# A nanobody against a bacterial PqqD family protein, change by change

The target is a bacterial PqqD family protein, or possibly one domain of it: MYNFSDNIRIRTCDELSFLVNISNNTFFVLKTKTLKFLELKLNEGLTTNNLNIFDSNFISFIKELEKQNILEVNANEI

The binder starts as this nanobody: EVQLVESGGGLVQPGGSLRLSCVGSGRIDRYLYTGWYRQAPGQEPEFLARISRGGSTDYADSVKGRFTISRDLAKSTVYLQMDYLKPEDTAVYYCNAILSSFGLEAWGQGTQVTVSS

Modelled complex:
Amino acid sequence: MYNFSDNIRIRTCDELSFLVNISNNTFFVLKTKTLKFLELKLNEGLTTNNLNIFDSNFISFIKELEKQNILEVNANEI
Amino acid sequence: EVQLVESGGGLVQPGGSLRLSCVGSGRIDRYLYTGWYRQAPGQEPEFLARISRGGSTDYADSVKGRFTISRDLAKSTVYLQMDYLKPEDTAVYYCNAILSSFGLEAWGQGTQVTVSS
């Protein structure tokens, strides 16, 4: 399942949300609505197996988040 | 993973010029946009300029005619040429990149520009 990396810290300020990777001090910004949509999908159980049912823009977004070490893939549990 | 490093900041007299550089890890033409913002103490960040993947440029009205964004793809670098600098241009200048159509942005750590006698 996809989850936020343990190295990510998130602070929301109105319309913008700020994400910091504390392991390498990289700094990212998302619109808060986009972050909330992402959190909803993660809470519903986004996996490498079910990712391909989404449109190409969302797939690319998730893959970019993984590439930037914002998301990581953990093994599913029973 | 993307890392953006700004340089070229410093102290300059009013009317002077500076060129800021933003070196990206990897190829900068894979980003949707690369651009510059600044933030003075106690103020919100201000958009200055951006350049698209295809090379189109966009400027804030406050800096049109004084600031020029450009890039060197071979060096993975985006530049901000700043001319006719004023004390109100004093701020920390940040490079950013838009990585996804969902609006994911990466930001550098900034470079200080001080315009003072």
């Amino acid at each position: 399942m996809y989850n936020f990396s343990d190295n990510i810290r998130i602070r929301t300020c109105d319309e913008l949300s700020f994400l910091v990777n504390i392991s390498n001090n990289t700094f990212f910004v998302l619109k808060t609505k986009t972050l909330k949509f992402l959190e909803l999908k993660l809470n519903e159980g986004l996996t490498t197996n079910n990712l391909n049912i989404f449109d190409s823009n969302f797939i690319s977004f998730i893959k970019e988040l993984e590439k930037q070490n914002i998301l990581e893939v953990n093994a599913n549990e029973i | 993973e993307v890392q953006l490093v700004e340089s070229g900041g410093g102290l300059v007299q009013p009317g002077g010029s500076l060129r800021l550089s933003c070196v990206g890890s990897g190829r900068i033409d894979r980003y949707l946009y690369t651009g510059w913002y600044r933030q003075a103490p106690g103020q919100e960040p201000e958009f200055l300029a951006r350049i698209s993947r295809g090379g189109s440029t966009d400027y804030a009205d406050s800096v049109k005619g004084r600031f020029t964004i450009s890039r060197d793809l071979a060096k993975s670098t985006v530049y901000l040429q700043m001319d006719y600098l004023k004390p109100e241009d004093t701020a920390v200048y940040y490079c950013n990149a838009i990585l996804s159509s969902f609006g994911l942005e990466a930001w550098g750590q900034g470079t200080q520009v001080t315009v003072s006698s």

The site combines a strand of the target, running through Phe27, Phe28, Val29 and Leu30, with a helical surface that includes Thr34, Phe37, Phe58, Phe61, Glu64 and Leu65. The nanobody meets it mainly with its CDR3 loop, assisted by framework residues Glu1, Val2 and Trp107. Numbering is sequential along each chain and follows no antibody scheme.

All structures and outcomes here are computed, and none has been checked by experiment. Each mutant is built on the best design so far, called the working design, and compared with it.

## 1. L32F+I98E+F102S

Binder Leu32 in CDR1 and Ile98 in CDR3 have no stable contact with the target, whereas Phe102 rests against target Thr34, Phe37, Asn57, Phe58 and Phe61. Predicted affinity is lower, and the mutant cannot be placed reliably. Losing a ring from this aromatic cluster is a plausible cause, though the changes act together.

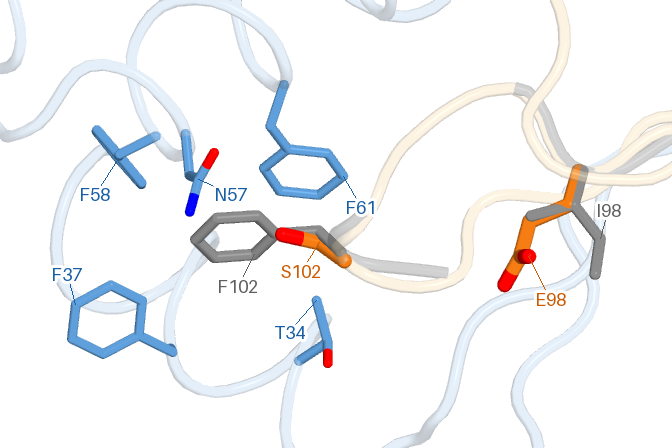
F102S and I98E are shown with target Phe37, Phe58 and Phe61, with old side chains in gray, new ones in orange and target residues in blue. Here and below, any dashes link polar atoms that lie close in one sampled model; the discussion ignores those that don't recur across predictions.

## 2. L32F

The change at binder Leu32, which lies off the interface, now comes alone. It is predicted to boost binding and enters the working design. Phe32 makes no lasting target contact either, but binder Arg30 gains a salt bridge to target Glu64 and packing against Lys67. The larger ring may act indirectly by repositioning CDR1.

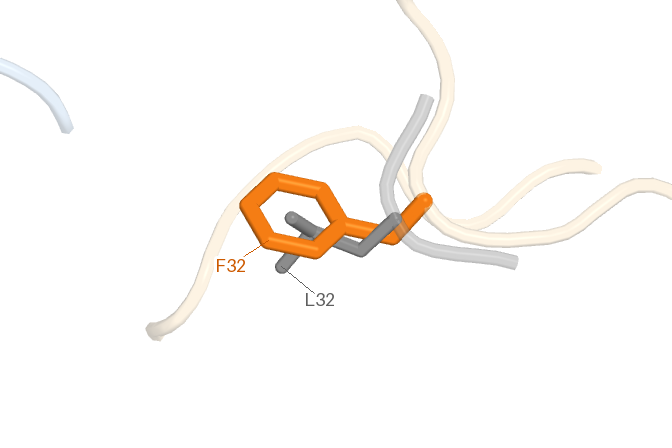
L32F is shown, with no target residue near enough to draw.

## 3. R30E+S100M+E105W

Binder Arg30 pairs with target Glu64, Ser100 grazes target Phe61, and Glu105 shares a backbone hydrogen bond with target Val29. The mutant scores far below the working design and has no dependable binding pose. Glutamate at position 30 could repel target Glu64, but the two bulkier replacements may also contribute.

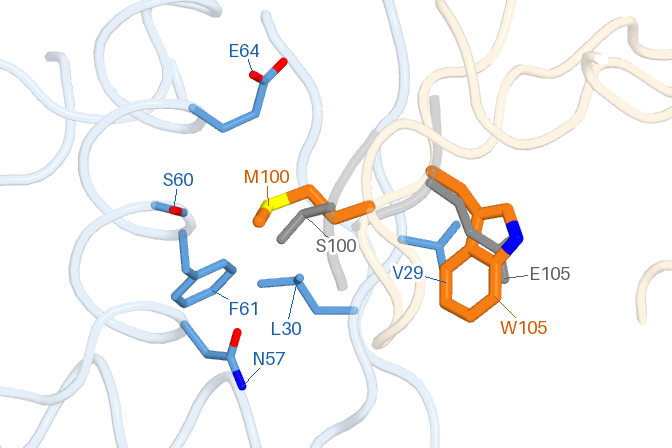
E105W and S100M appear with target Val29, Leu30, Phe61 and Glu64.

## 4. R30I+S101D+G103S

Binder Arg30, beside target Glu64 and Lys67, changes along with two CDR3 residues: Ser101 brushes target Asn57, and Gly103 skims target Val29 and Leu30. Predicted affinity is much lower, with no clear docking arrangement. Isoleucine cannot keep the salt bridge, but its effect is inseparable from those of the loop changes.

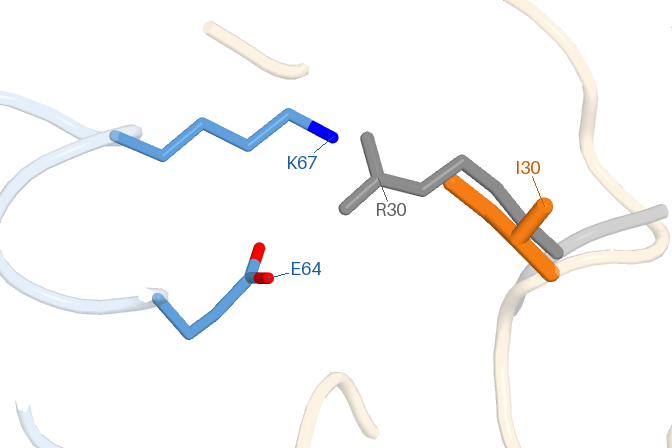
R30I is drawn beside target Glu64 and Lys67.

## 5. L104Q

Leu104 in the binder's CDR3 nestles among target Phe28, Leu30, Leu65 and Ile70. With glutamine there, the modelled interface deteriorates sharply, leaving the pose uncertain. The likely reason is that this hydrophobic pocket offers a polar amide little to replace its hydrogen bonds with water.

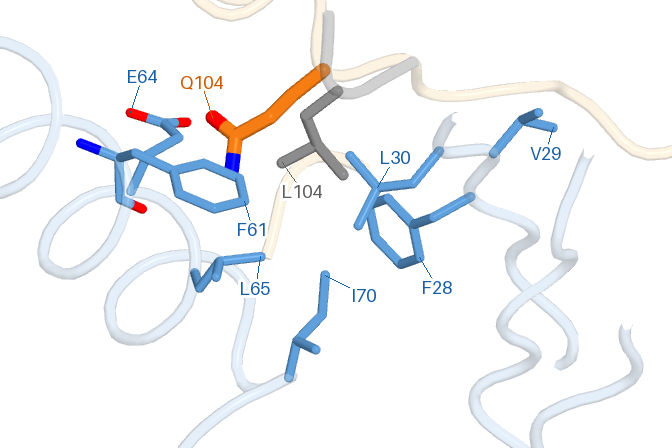
L104Q is overlaid on the earlier pose, among target Phe28, Leu30, Leu65 and Ile70.

## 6. S101G+G103I+E105L

Binder Ser101 and Gly103 lightly touch the target, while the Glu105 backbone bonds to target Val29. The combination is predicted to diminish binding greatly, and no convincing complex emerges. Adding a glycine at one position and replacing another with a branched residue may reshape the loop.

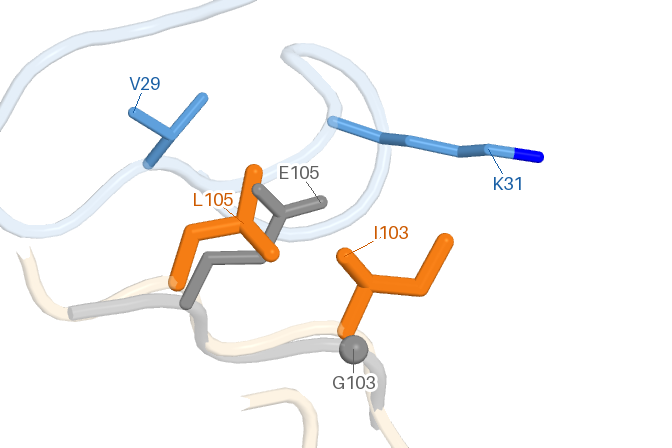
E105L and G103I are shown with target Val29 and Lys31.

## 7. L104E

Glutamate replaces binder Leu104 in the pocket lined by target Phe28, Leu30, Leu65 and Ile70. Predicted affinity is far lower, and the nanobody has no reliable placement. Burying a charge among nonpolar side chains is probably too costly.

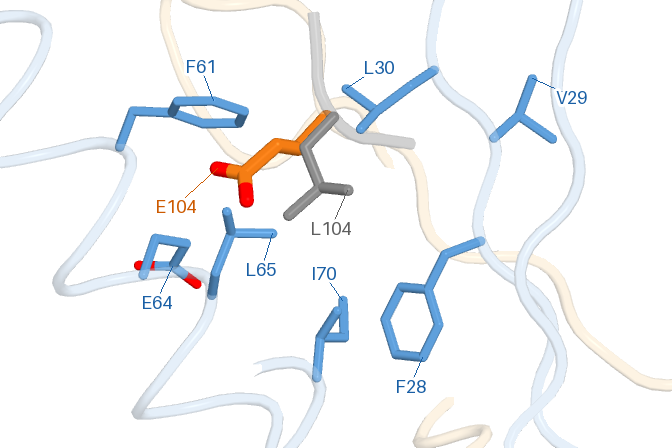
L104E is superimposed on the earlier pose, with target Phe28, Leu30, Leu65 and Ile70.

## 8. F102D+G103A+L104G

Binder Phe102 lies against the target's helices, Gly103 skims its strand, and Leu104 occupies its hydrophobic pocket. This mutant scores far below the working design and yields no trustworthy pose. Removing two large nonpolar side chains presumably strips away much of the loop's packing.

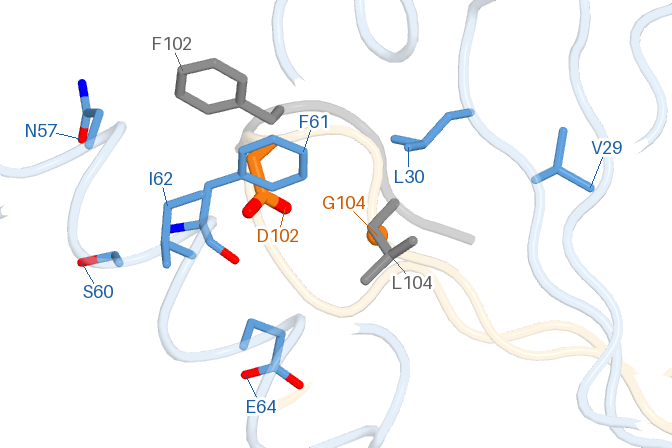
L104G and F102D are laid onto the earlier pose, near target Leu30, Asn57 and Phe61.

## 9. R30H+L99S+S100D

Binder Arg30 pairs with target Glu64, Leu99 leans on target Glu64 and Gln68, and Ser100 just reaches target Phe61. The modelled interface deteriorates severely, with no settled pose. A lost salt bridge, reduced packing and a new negative charge near target Glu64 could each play a part.

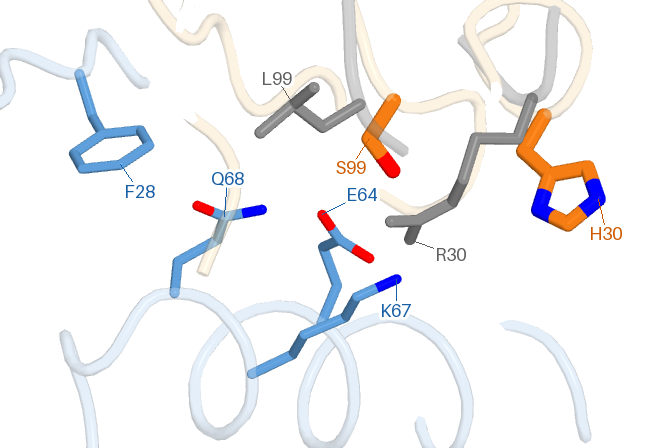
L99S and R30H appear with target Phe28, Glu64, Lys67 and Gln68.

## 10. F102Y

In the working design, binder Phe102 contacts target Thr34, Asn57, Phe58 and Phe61. Predicted affinity is higher with tyrosine, so it is kept alongside Phe32.

Tyr102 retains those partners and reaches target Phe37, as the starting phenylalanine does. Binder Glu105 gains packing on target Val29, while Arg30 loses its salt bridge and its packing on target Lys67. Tyrosine may fit the aromatic cluster more fully, and the salt bridge appears dispensable.

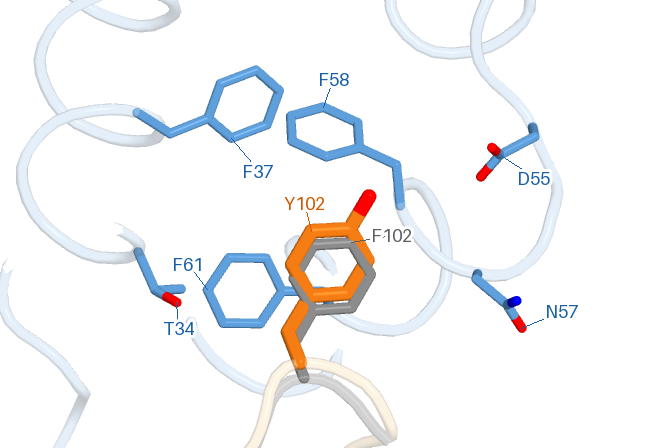
F102Y is shown among target Thr34, Phe37, Asp55, Asn57, Phe58 and Phe61.

## 11. S101T

Binder Ser101, in glancing contact with target Asn57, gains a methyl group. Predicted affinity is essentially unchanged, and the working design keeps serine. Thr101 makes the same faint contact, suggesting that either small hydroxyl side chain fits.

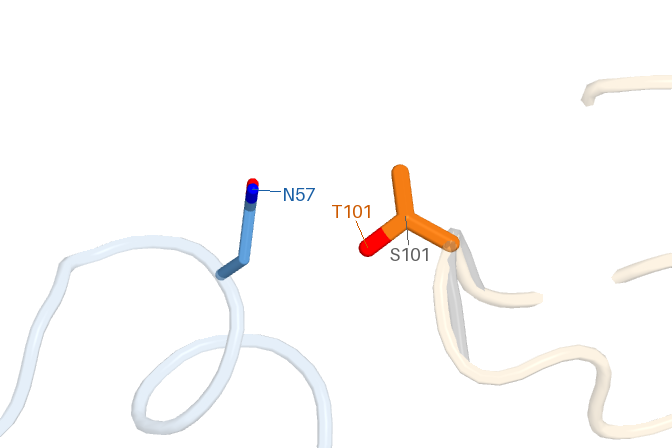
S101T is drawn next to target Asn57.

## 12. G54S+S101T+E105Q

Binder Gly54 in CDR2 has no regular target partner, Ser101 brushes target Asn57, and Glu105 meets target Val29 through packing and a backbone hydrogen bond. The mutant scores about level with the working design and is not adopted. These contacts persist, and Ser54 adds none. The charge at position 105 seems unnecessary, as expected for a bond between backbones.

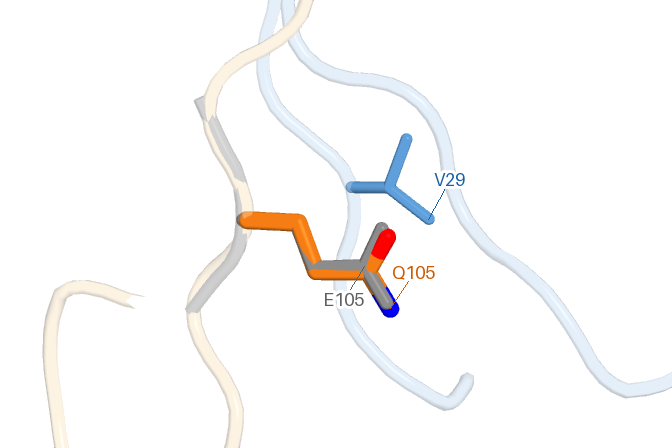
E105Q is shown beside target Val29.

## 13. L104H

Histidine takes the place of binder Leu104 against target Phe28, Leu30, Leu65 and Ile70. The change is predicted to diminish binding drastically, leaving no credible pose. Like glutamine and glutamate, histidine is more polar than leucine, which supports the idea that this pocket needs a hydrophobic occupant.

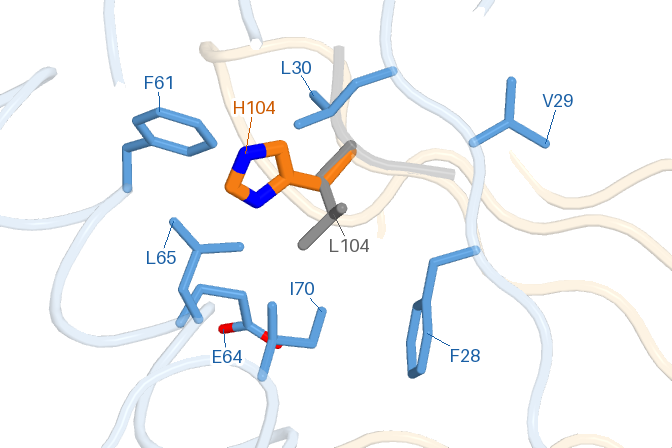
L104H is overlaid on the earlier pose, surrounded by target Phe28, Leu30, Leu65 and Ile70.

## 14. L99I+Y102R+A106L

Binder Leu99 touches target Glu64 and Gln68, Tyr102 sits in the aromatic cluster, and Ala106 rests on target Phe28. Predicted affinity is much lower, and the binding geometry becomes uncertain. Charged arginine may suit the target's phenylalanines poorly, although the other changes could also disturb packing.

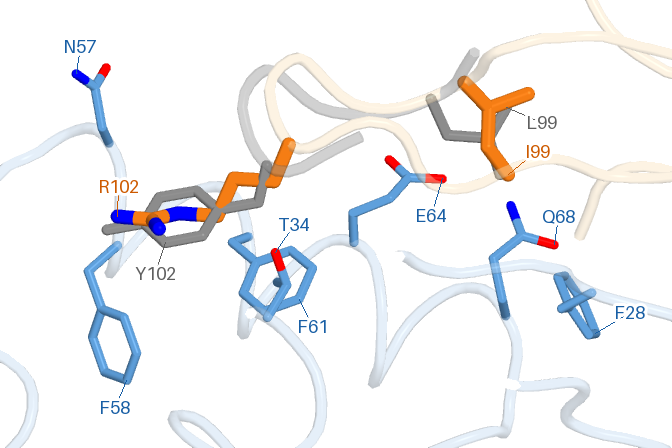
Y102R and L99I appear with target Phe58, Phe61, Glu64 and Gln68.

## 15. S101K

Lysine replaces binder Ser101, which only just meets target Asn57. The mutant scores far below the working design and cannot be docked with confidence. So slight a contact does not explain the loss, though lysine's length or charge may matter, since threonine is tolerated.

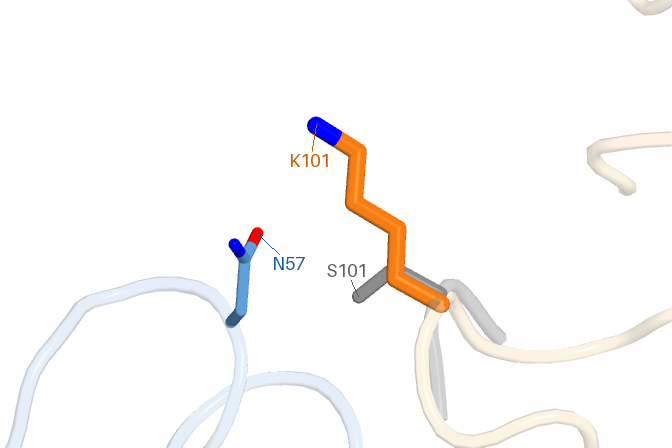
S101K is shown near target Asn57.

## 16. S101L+G103N+E105D

Binder Ser101 grazes target Asn57, Gly103 skims target Val29 and Leu30, and Glu105 pairs with that same valine. The modelled interface deteriorates badly, with no well-defined pose. Every mutant replacing Gly103 has fared poorly, perhaps because the loop needs glycine's flexibility, but each carries other changes too.

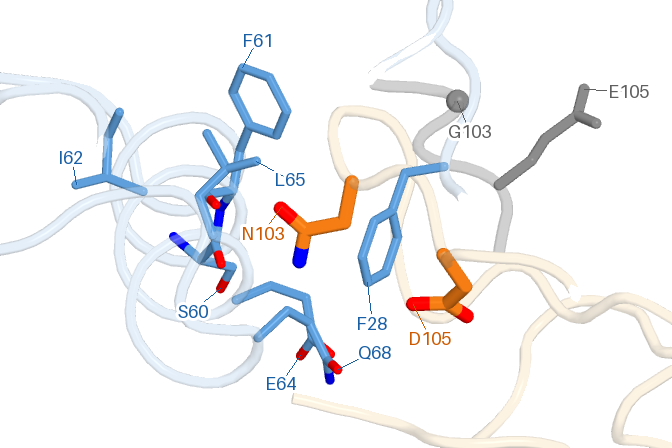
E105D and G103N are laid onto the earlier pose, with target Phe28, Phe61, Glu64 and Leu65.

## 17. E105Y

Binder Glu105 packs against target Val29 and hydrogen-bonds to its backbone. Predicted affinity is lower with tyrosine. Both interactions survive, and binder Leu99 even gains packing on target Phe28, so the contacts do not account for the decline.

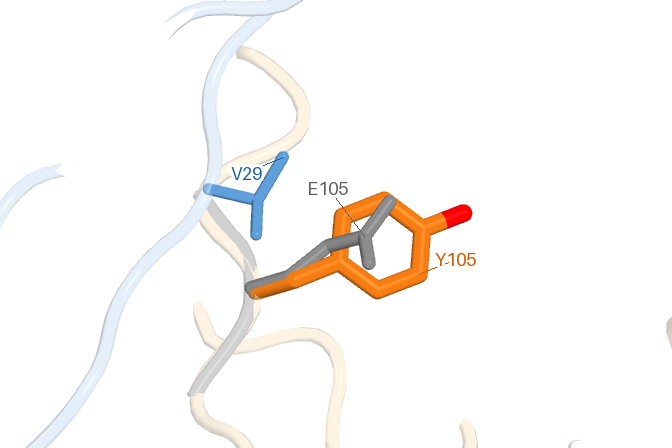
E105Y is drawn beside target Val29.

## 18. I98E+S101T+E105Q

Binder Ile98 has no consistent target contact, Ser101 brushes target Asn57, and Glu105 lies along target Val29. The mutant scores above the working design, and all three changes are carried forward.

Glu98 stays off the target, Thr101 keeps its light touch, and Gln105 retains the backbone bond but loses the packing. Binder Glu44 also comes near the like-charged target Asp14. None of this explains the gain. The neutral mutants 11 and 12 hint at a role for I98E, but it is never tested alone.

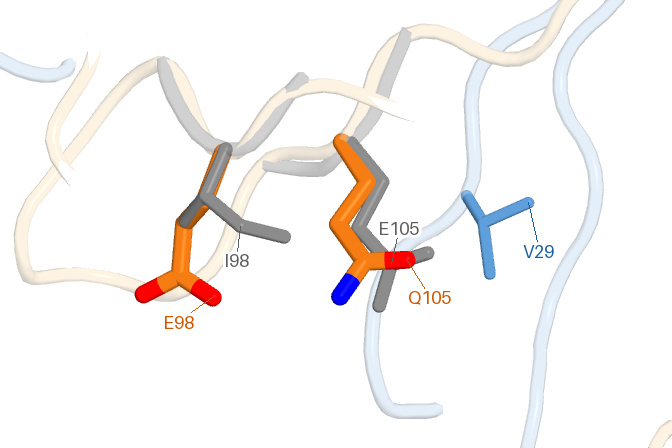
E105Q and I98E are shown with target Val29.

## 19. A106L

Binder Ala106 sets its methyl group against target Phe28. Enlarging it to leucine is predicted to diminish binding, so alanine stays. Leu106 still touches that ring, but binder Glu1 loses its hydrogen bond to target Asn24, and binder Glu44 moves away from target Asp14. The extra bulk may shift how the nanobody sits.

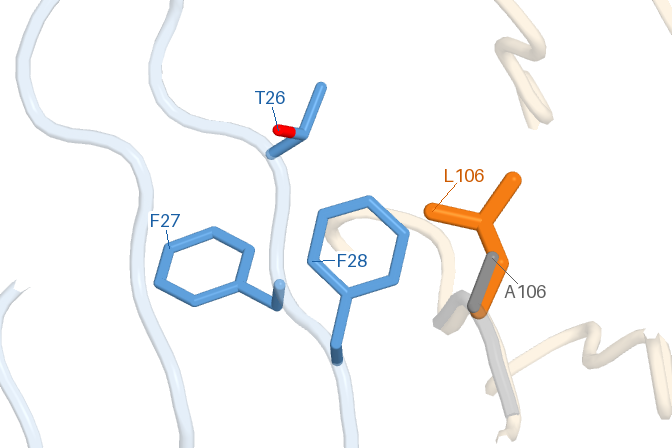
A106L appears with target Thr26, Phe27 and Phe28.

## The final design and what the target wants

The best design is mutant 18, carrying L32F+I98E+S101T+F102Y+E105Q: EVQLVESGGGLVQPGGSLRLSCVGSGRIDRYFYTGWYRQAPGQEPEFLARISRGGSTDYADSVKGRFTISRDLAKSTVYLQMDYLKPEDTAVYYCNAELSTYGLQAWGQGTQVTVSS

Its predicted affinity is far higher than that of the starting nanobody, although confidence in the modelled interface is only moderate.

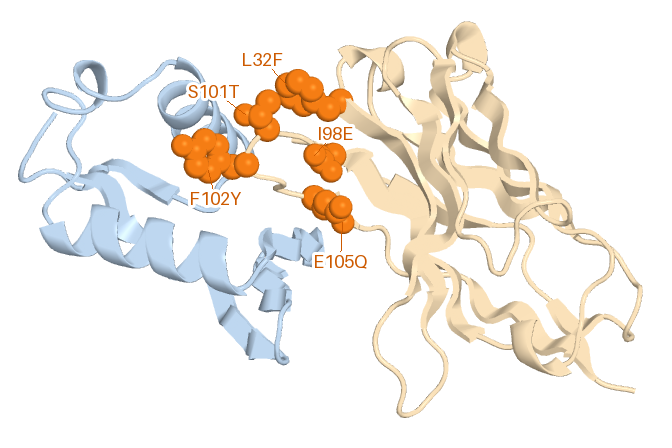
The final complex is shown with the target in pale blue, the binder in pale orange and side chains that differ from the start as orange spheres.

The predictions favor two anchors in the binder's CDR3. One is an aromatic ring at 102, preferably tyrosine, against target Phe37, Phe58 and Phe61. The other is leucine at 104, among target Phe28, Leu30, Leu65 and Ile70. Backbone hydrogen bonds join binder positions 105 and 107 to target Val29 and Phe27, while binder Glu1, Val2 and Leu99 supply supporting contacts.

Around the anchors, the models prefer serine or threonine at 101, glutamate or glutamine at 105, and alanine at 106. Phe32 appears to help indirectly, while the case for Glu98 and for keeping Gly103 rests on combined changes. The predictions argue against polar or charged residues at 104, lysine at 101, tyrosine at 105 and leucine at 106, and less directly against giving up the ring at 102.